Side-chain swaps in an antibody Fv designed against a Microbacterium protein

The target was a gamma-glutamylcyclotransferase AIG2-like domain-containing protein from Microbacterium.

Target sequence: MTFPHATVPLFVYGSLRPGMALWGAIAPHVDESRPASVAGRLHWHEGGEWPLLLTGGTDRVRGELLSLRPGDEVNRVIVDEELLYGYDARWLPVATDDGEEHAALVLVWPRETELGPRIAGNDFSGVTRGED

Starting Fv, numbered sequentially along each chain: VH: EVQLQESGPSLVKPSQTLSLTCSVTGDSVTFRGWSWIRKFPGNKLEYMGYISWNGNTNYHPSLKSRISITRDTSKNQYYLQLNSVTTEDTATYYCAREPLIYWGQGTSVTVSS VL: DIVLTQSPATLSVTPGDSVSLSCRASQSIKDALHWYQQKSHESPRLLIKYTNQLLSGIPSRFSGSGSGTDFTLSINSVETEDFGMYFCQQSAKTPRTFGGGTKLEIK

A model of the two together, with the target as the first chain:
């Protein structure tokens, strides 16, 4: 995936969120982070401890809208690597908590396989793995 | 470029512990997931297990009582221990990064008395 | 465990032939089927993920199809570098499992 020359809006809902385990890896490349949500549902991956976002419905997935600086090799590598893991990158409407809506890149899980249990509250932050 | 290299003994006696090291360059073992896969004589492949970015592990149920996968983030290495080996554990052992695109070259291990 | 049965066990062909390799799952794995190539003295190489998604750098003569329990890897106009072992692998259910392999060899 080739990033545009302008700041890339990326919605994050997992380990890349501020305060989560991988935030430190991307924070130097982020201009802005805003609390936000997107329509969908979160599941644990069946074989691991990371979230999968499935689109659709009226439920909201909690996350942050990030502004990634253009041309940043680290950000491109991170997004490209997630595509190798089986995510799709899609442009979706993301609602910020202040009431604005933005088109942003979202890494979605485009299939019904490899799903573990739903993540409680559609919010990865601070939860432990739920029931099977 | 992500590169993985297996190292360890090529010969282990039955009932001993097989210990292998995977040395990783071009990426950190604290990112993604890191797997061990083995290929038996006759070309049968078995996914043994992995260690995830957060240190949690997942093992093949048939191996769960005798397998351990660990890592050393300061050396950028991860390890396989397989206890109580038998001749049925003779195989080529591979380390790999999930989603199994980057593989080591493999190391041949024979279990024989 | 989900059993993947590959057929045929060996396929002998002349360069230029078009071939199809079968992988059959013991229960539905939807689209979670992946194909690997392994040549002599090399590590496995992922060709296709999720049934039909060709990895970057893999020649377009490789393609995948199927769903549920029946999957096919197709090679149009086999080249000499294509000879070797081919494995399918499923990720729909733990433990992940591989098929027994198909050997593609020169006639």
């Amino acid at each position: 995936m080739t990033f545009p020359h302008a700041t890339v809006p990326l919605f994050v809902y997992g380990s890349l969120r501020p305060g989560m385990a991988l935030w430190g890896a991307i924070a130097p490349h982020v201009d802005e982070s805003r609390p936000a949500s997107v329509a969908g549902r979160l599941h644990w991956h069946e074989g691991g401890e990371w979230p999968l976002l499935l689109t659709g419905g009226t439920d909201r997935v909690r996350g942050e809208l990030l502004s990634l600086r253009p041309g940043d090799e680290v950000n491109r590598v991170i997004v490209d690597e997630e595509l190798l893991y089986g995510y799709d990158a899609r442009w979706l409407p993301v609602a910020t908590d202040d009431g604005e809506e933005h088109a942003a890149l979202v890494l979605v899980w485009p299939r019904e396989t490899e799903l573990g249990p739903r993540i409680a509250g559609n919010d990865f932050s601070g939860v432990t793995r739920g029931e099977d | 470029e992500v590169q993985l290299q297996e190292s360890g003994p090529s010969l282990v006696k039955p009932s001993q512990t097989l210990s292998l090291t995977c040395s990783v360059t071009g990426d950190s073992v604290t990112f993604r997931g890191w797997s061990w896969i083995r290929k038996f004589p006759g070309n049968k492949l078995e996914y043994m297990g992995y260690i995830s970015w957060n240190g949690n592990t997942n093992y093949h149920p048939s191996l769960k009582s005798r397998i351990s996968i660990t890592r050393d983030t300061s050396k950028n290495q991860y390890y396989l221990q397989l206890n109580s080996v038998t001749t049925e554990d003779t195989a080529t052992y591979y380390c790999a990064r999930e989603p199994l695109i980057y593989w080591g070259q493999g190391t041949s291990v024979t279990v024989s008395s | 465990d989900i059993v993947l049965t590959q057929s045929p066990a060996t396929l002998s062909v002349t360069p230029g032939d078009s071939v199809s390799l079968s992988c059959r799952a013991s229960q539905s794995i939807k689209d979670a089927l992946h194909w690997y190539q392994q040549k002599s003295h090399e590590s496995p190489r992922l060709l296709i993920k999720y049934t039909n998604q060709l990895l970057s750098g893999i020649p377009s003569r490789f393609s995948g199809s199927g769903s549920g329990t029946d999957f096919t890897l197709s090679i149009n106009s086999v080249e000499t570098e294509d000879f070797g072992m081919y494995f399918c692998q499923q990720s729909a259910k733990t433990p992940r499992t591989f098929g027994g392999g198909t050997k593609l060899e020169i006639k």

Every structure and binding outcome below was predicted, and nothing was measured.

1. Per the model, light K30L with light Y50F probably lowered affinity sharply, and both were dropped. Light Lys30 had rested against target Thr113, while light Tyr50 had touched target Arg111 and hydrogen-bonded to Glu114. No reliable pose remained. Losing a positive charge and a hydroxyl may have suited this acidic loop poorly.

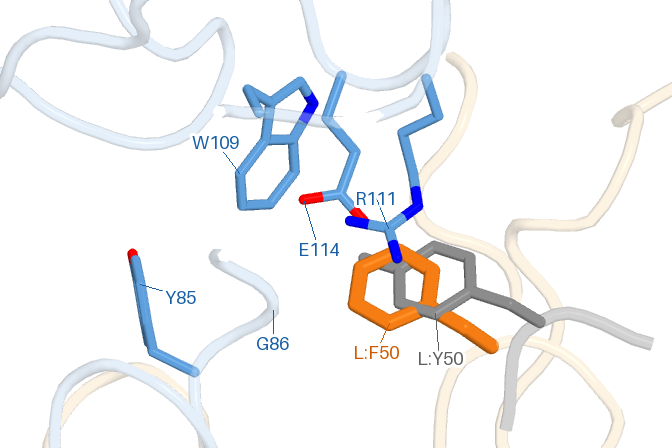
Light Y50F near target Arg111 and Glu114, with the old side chain gray, the new one orange and target residues blue. In every panel, a dashed line is a polar contact in that particular model; the discussion ignores those that don't recur across predictions.

2. Under heavy N56G and heavy N58K, predicted binding was essentially unaffected, and the working design stood. Glycine gave up the hydrogen bond from heavy Asn56 to target Glu49, and heavy Lys58 only grazed target Glu46 and Gly47. That bond appeared dispensable, unless the lysine compensated.

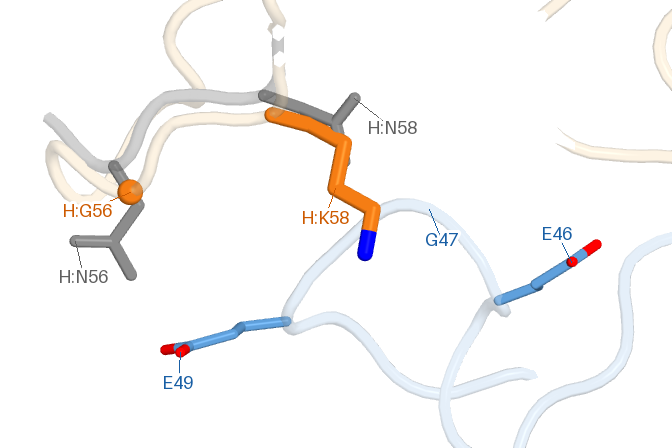
Heavy N56G and N58K near target Glu46, Gly47 and Glu49.

3. The model estimated that heavy Y102R with light K49R left binding about the same, so neither was kept. Heavy position 102 lost its faint contact with target Glu81. At light framework position 49, arginine donated a hydrogen bond much as lysine had, to the backbone of target Leu84 instead of Leu83.

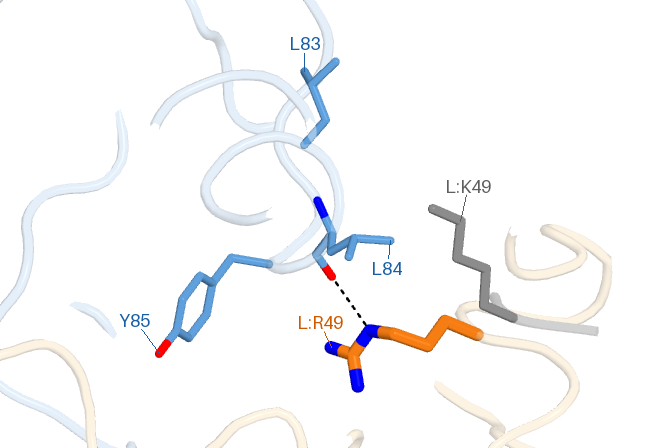
Light K49R near target Leu83, Leu84 and Tyr85.

4. Engineered into the working design, heavy P99W loosened predicted binding and was set aside. The CDR-H3 proline had lain against target Leu84 and Tyr85, whereas tryptophan reached His45, Tyr85 and Trp109. These added aromatic contacts did not explain the decline.

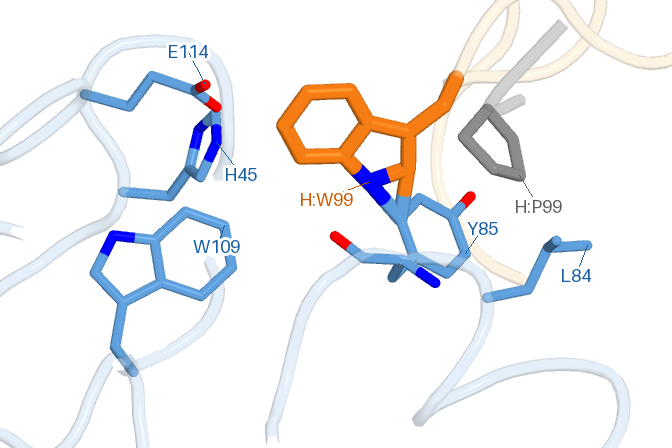
Heavy P99W among target His45, Leu84, Tyr85 and Trp109.

5. The computed consequence of light A92V was weakened binding, and the swap was discarded. The CDR-L3 alanine had only brushed target Glu46 and Glu114. Valine pressed against target Thr113 and the pose shifted, breaking hydrogen bonds from heavy Tyr50 to target Gly47 and from heavy Asn56 to target Glu49. A branched, nonpolar group seemed to fit badly here.

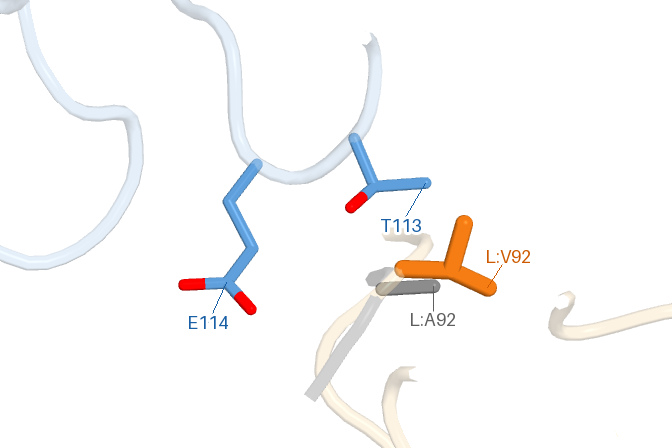
Light A92V beside target Thr113 and Glu114.

6. Model output for heavy F31N with light S91G showed little change in binding, and neither was retained. Heavy Asn31 kept the phenylalanine's contact with target Leu22 but not Ala25, and light Gly91 lost the serine's hydrogen bond to target Glu114. The salt bridge from light Asp31 to target Arg111 also vanished, though new hydrogen bonds from light Thr94 to target Glu46 may have offset these losses.

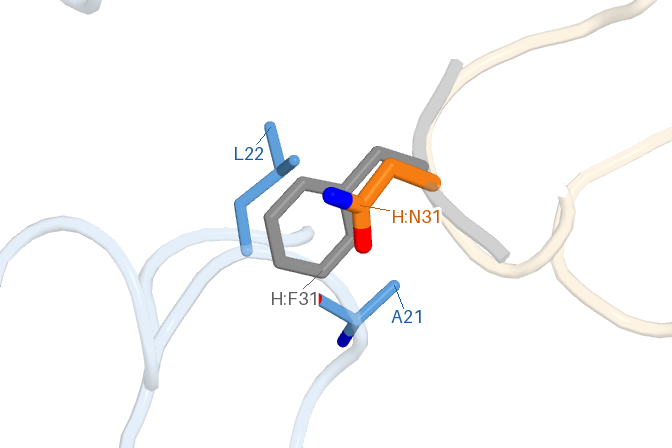
Heavy F31N near target Ala21 and Leu22, with the old binder laid onto the new pose.

7. Per the model, light A92E probably boosted affinity, and it entered the working design. Where alanine had made little contact, glutamate hydrogen-bonded to the backbone of target Glu114. Light Lys30 also gained a bond to the backbone of target Glu112, and light Tyr50 reached target Trp109. Unlike valine, glutamate could accept a hydrogen bond, which may have anchored this loop despite its negative charge.

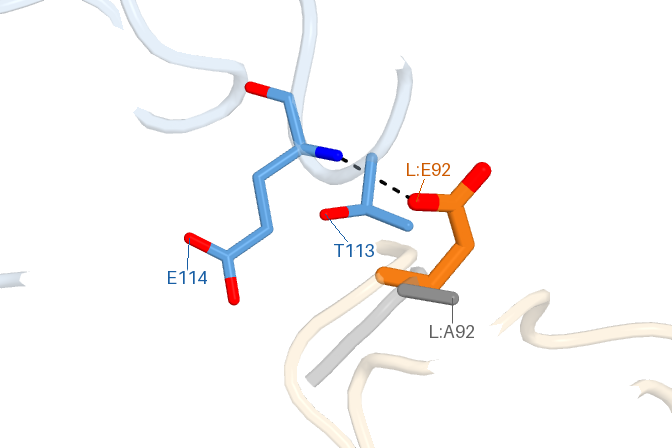
Light A92E beside target Thr113 and Glu114.

8. Under heavy R32V and light I29M, predicted binding was far worse, and both were rejected. Heavy Arg32 had formed a salt bridge with target Glu82 and lain against Tyr85, whereas light Ile29 had scarcely met target Thr113. The model found no dependable pose. The lost arginine was the likelier cause, though the swaps were not separated.

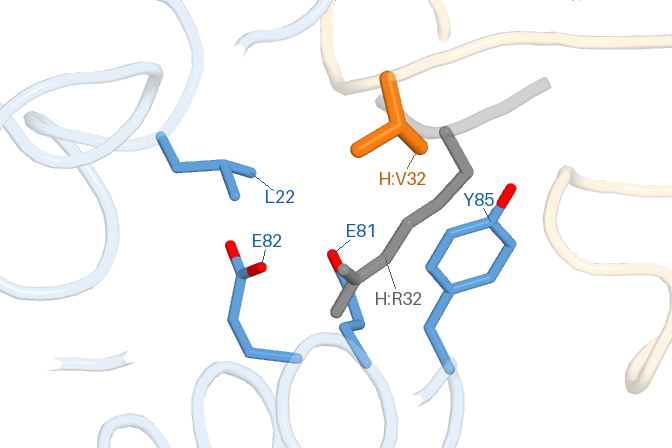
Heavy R32V near target Glu81, Glu82 and Tyr85.

9. The model estimated that heavy F31S with heavy R32N diminished binding, so the working design stayed. Heavy Ser31 retained little of the contact with target Leu22. Heavy Asn32 hydrogen-bonded to target Tyr85 but could not replace the salt bridge to Glu82. Since round 6 had tolerated losing the phenylalanine, suspicion again fell on the missing charge.

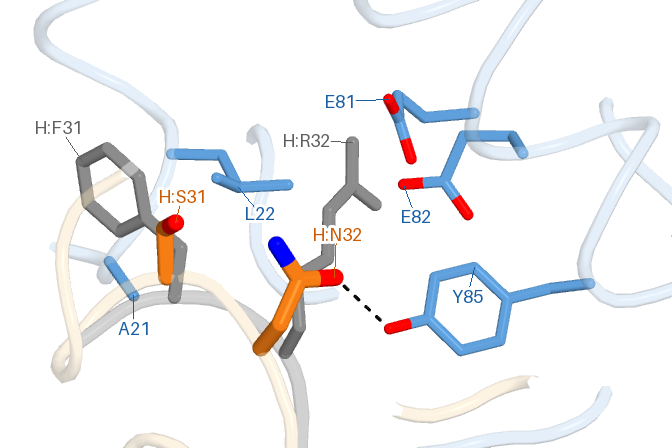
Heavy F31S and R32N near target Leu22, Glu82 and Tyr85.

10. Introduced together, heavy F31R and heavy P99W tightened predicted binding, and both were carried forward. Heavy Arg31 preserved the contact with target Leu22 and added a salt bridge to Glu73, despite nearby target Arg76. Heavy Trp99 kept the proline's contact with target Tyr85 and added Trp50, a different placement from round 4. Either the new charge pair or the aromatic packing could have helped.

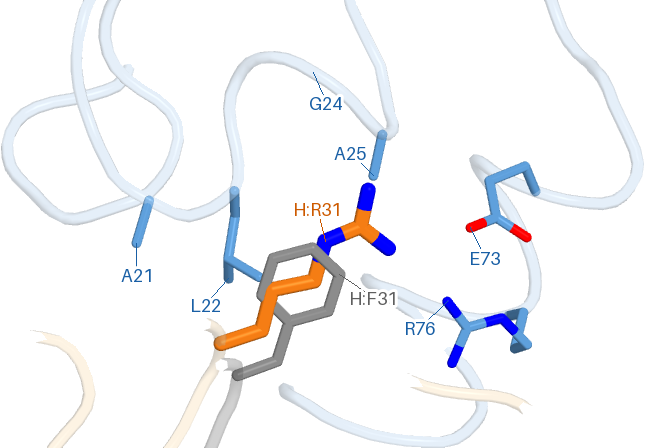
Heavy F31R near target Leu22, Glu73 and Arg76.

11. The modelled consequence of heavy W99P with light T94S was roughly preserved binding, and the working design was unchanged. Proline held target Tyr85 but lost Trp50, while light Ser94 bonded to target Glu46 as threonine had and also through its backbone. Unless serine masked a loss, heavy Arg31 had probably contributed more than the tryptophan in round 10.

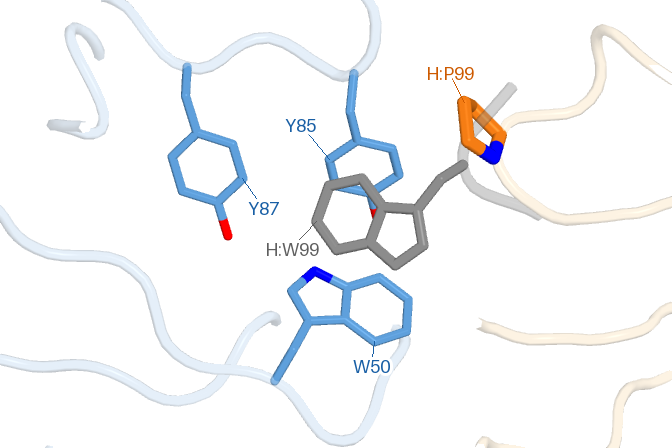
Heavy W99P near target Trp50 and Tyr85.

12. Model output for heavy N56H indicated nearly unaltered binding, and the swap was not adopted. Histidine lay against target Glu49 and Thr128 without the asparagine's hydrogen bond to Glu49. As in round 2, this CDR-H2 position appeared permissive.

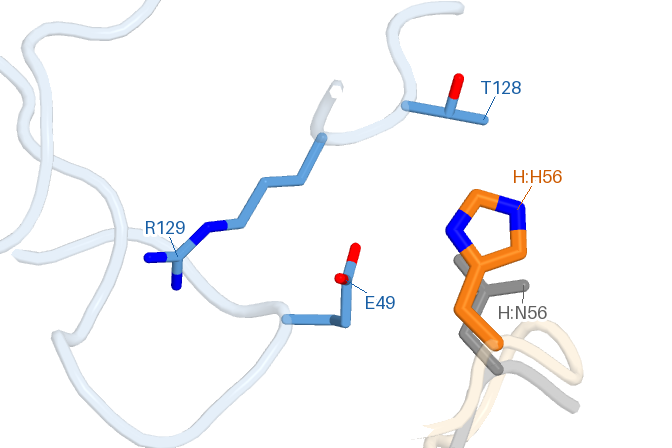
Heavy N56H near target Glu49 and Thr128.

13. Per the model, heavy W99P with light E92L probably lowered affinity greatly, and both were dropped. Proline again lost target Trp50. Light Leu92 traded the bond to the target Glu114 backbone for contact with Thr113, and heavy Arg31 lost its salt bridge to target Glu73. Because round 11 had tolerated the proline, leucine was the likelier cause, echoing valine in round 5.

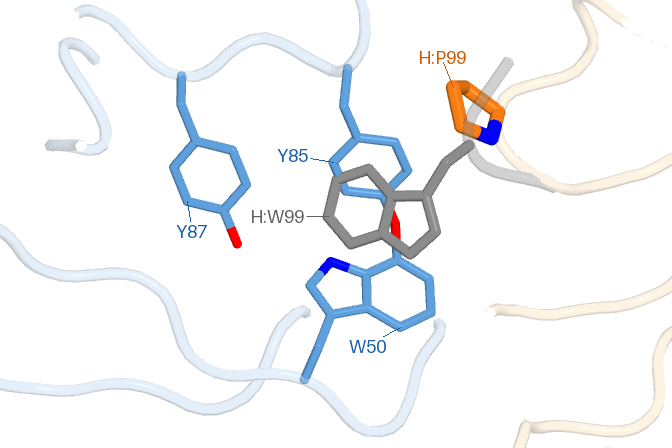
Heavy W99P beside target Trp50, Tyr85 and Tyr87.

14. Under light K30F and light E92F, predicted binding was much worse, and neither was kept. Light Lys30 and Glu92 had hydrogen-bonded to the backbones of target Glu112 and Glu114, respectively. Phenylalanine side chains could make neither bond, which may explain why no convincing pose emerged.

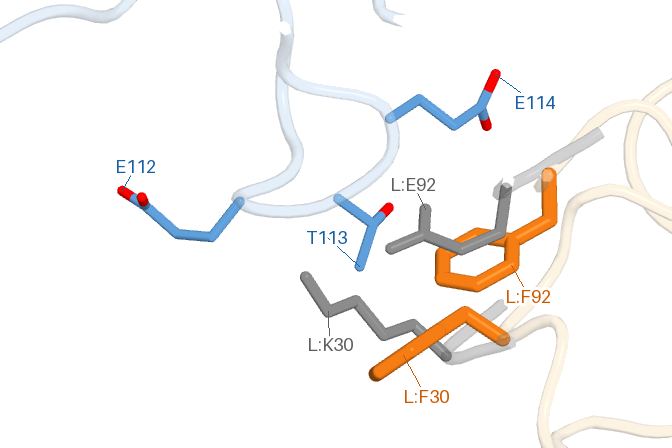
Light K30F and E92F near target Glu112, Thr113 and Glu114.

15. The model estimated that heavy E98D made little difference to binding, so glutamate stayed. Both acids lay against target Trp50, suggesting that this CDR-H3 contact did not need the longer side chain.

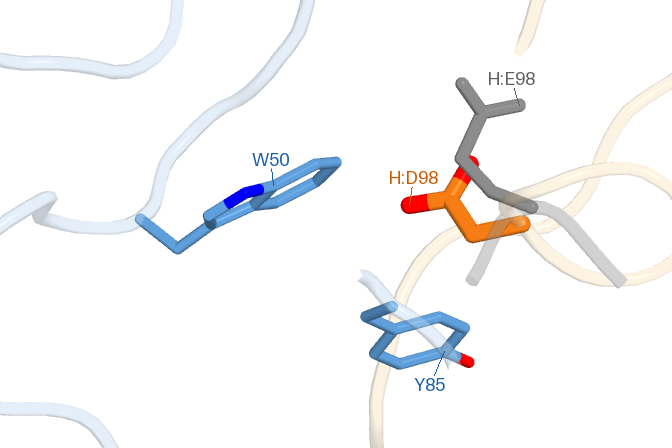
Heavy E98D near target Trp50 and Tyr85.

16. Engineered into the working design, heavy R97K and light D31E tightened predicted binding, and both were kept. Heavy Lys97 maintained the arginine's salt bridge to target Glu81 and remained near target Arg76. Light Glu31 rested against target Arg111 and Thr113, without the salt bridge and hydrogen bond that aspartate had made. The contacts did not explain the gain, and neither swap could be credited alone.

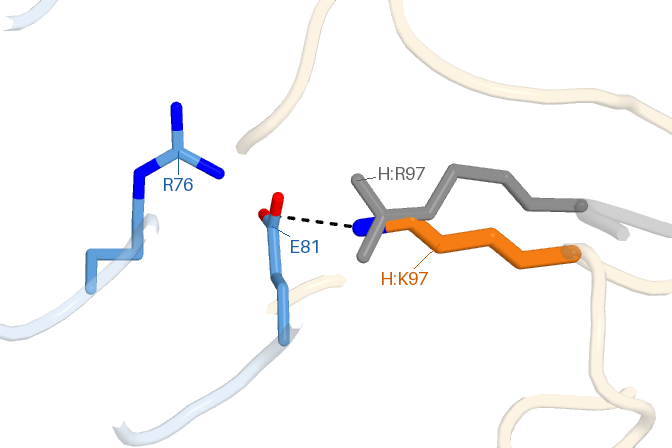
Heavy R97K near target Arg76 and Glu81.

The best design carried heavy F31R, R97K and P99W with light D31E and A92E. It had a confidently modelled interface and was predicted to bind far better than the starting Fv.

Final sequence: VH: EVQLQESGPSLVKPSQTLSLTCSVTGDSVTRRGWSWIRKFPGNKLEYMGYISWNGNTNYHPSLKSRISITRDTSKNQYYLQLNSVTTEDTATYYCAKEWLIYWGQGTSVTVSS VL: DIVLTQSPATLSVTPGDSVSLSCRASQSIKEALHWYQQKSHESPRLLIKYTNQLLSGIPSRFSGSGSGTDFTLSINSVETEDFGMYFCQQSEKTPRTFGGGTKLEIK

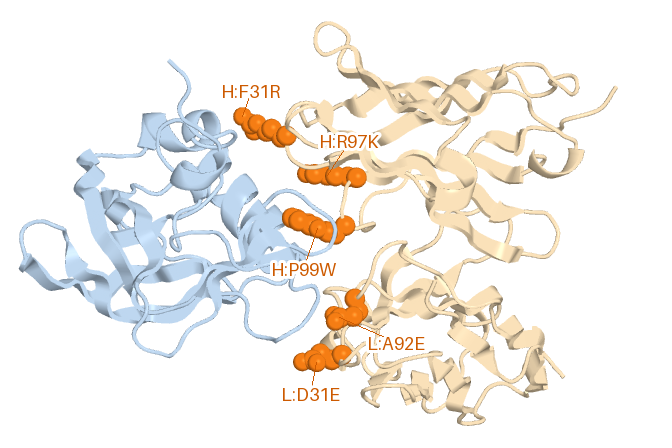
The final complex, with the target pale blue, the binder pale orange and side chains that differ from the start as orange spheres.

Overall, the predictions favored positive heavy-chain residues facing the target's helical acids: Arg31 at Glu73, Arg32 at Glu81 and Glu82, and lysine or arginine at position 97 against Glu81. Heavy position 99 covered target Tyr85 with either proline or tryptophan, the larger ring's value depending on context. Heavy position 56 accepted varied side chains, and heavy position 98 took either acid.

Along the target loop from Arg111 to Glu114, the predictions favored hydrogen-bonding side chains on the light chain, most clearly Glu92, accompanied by Lys30 and Tyr50. They argued against larger nonpolar residues at light position 92. On the weaker evidence of paired swaps, they also argued against making light Lys30 or Tyr50 nonpolar, or removing the charge of heavy Arg32.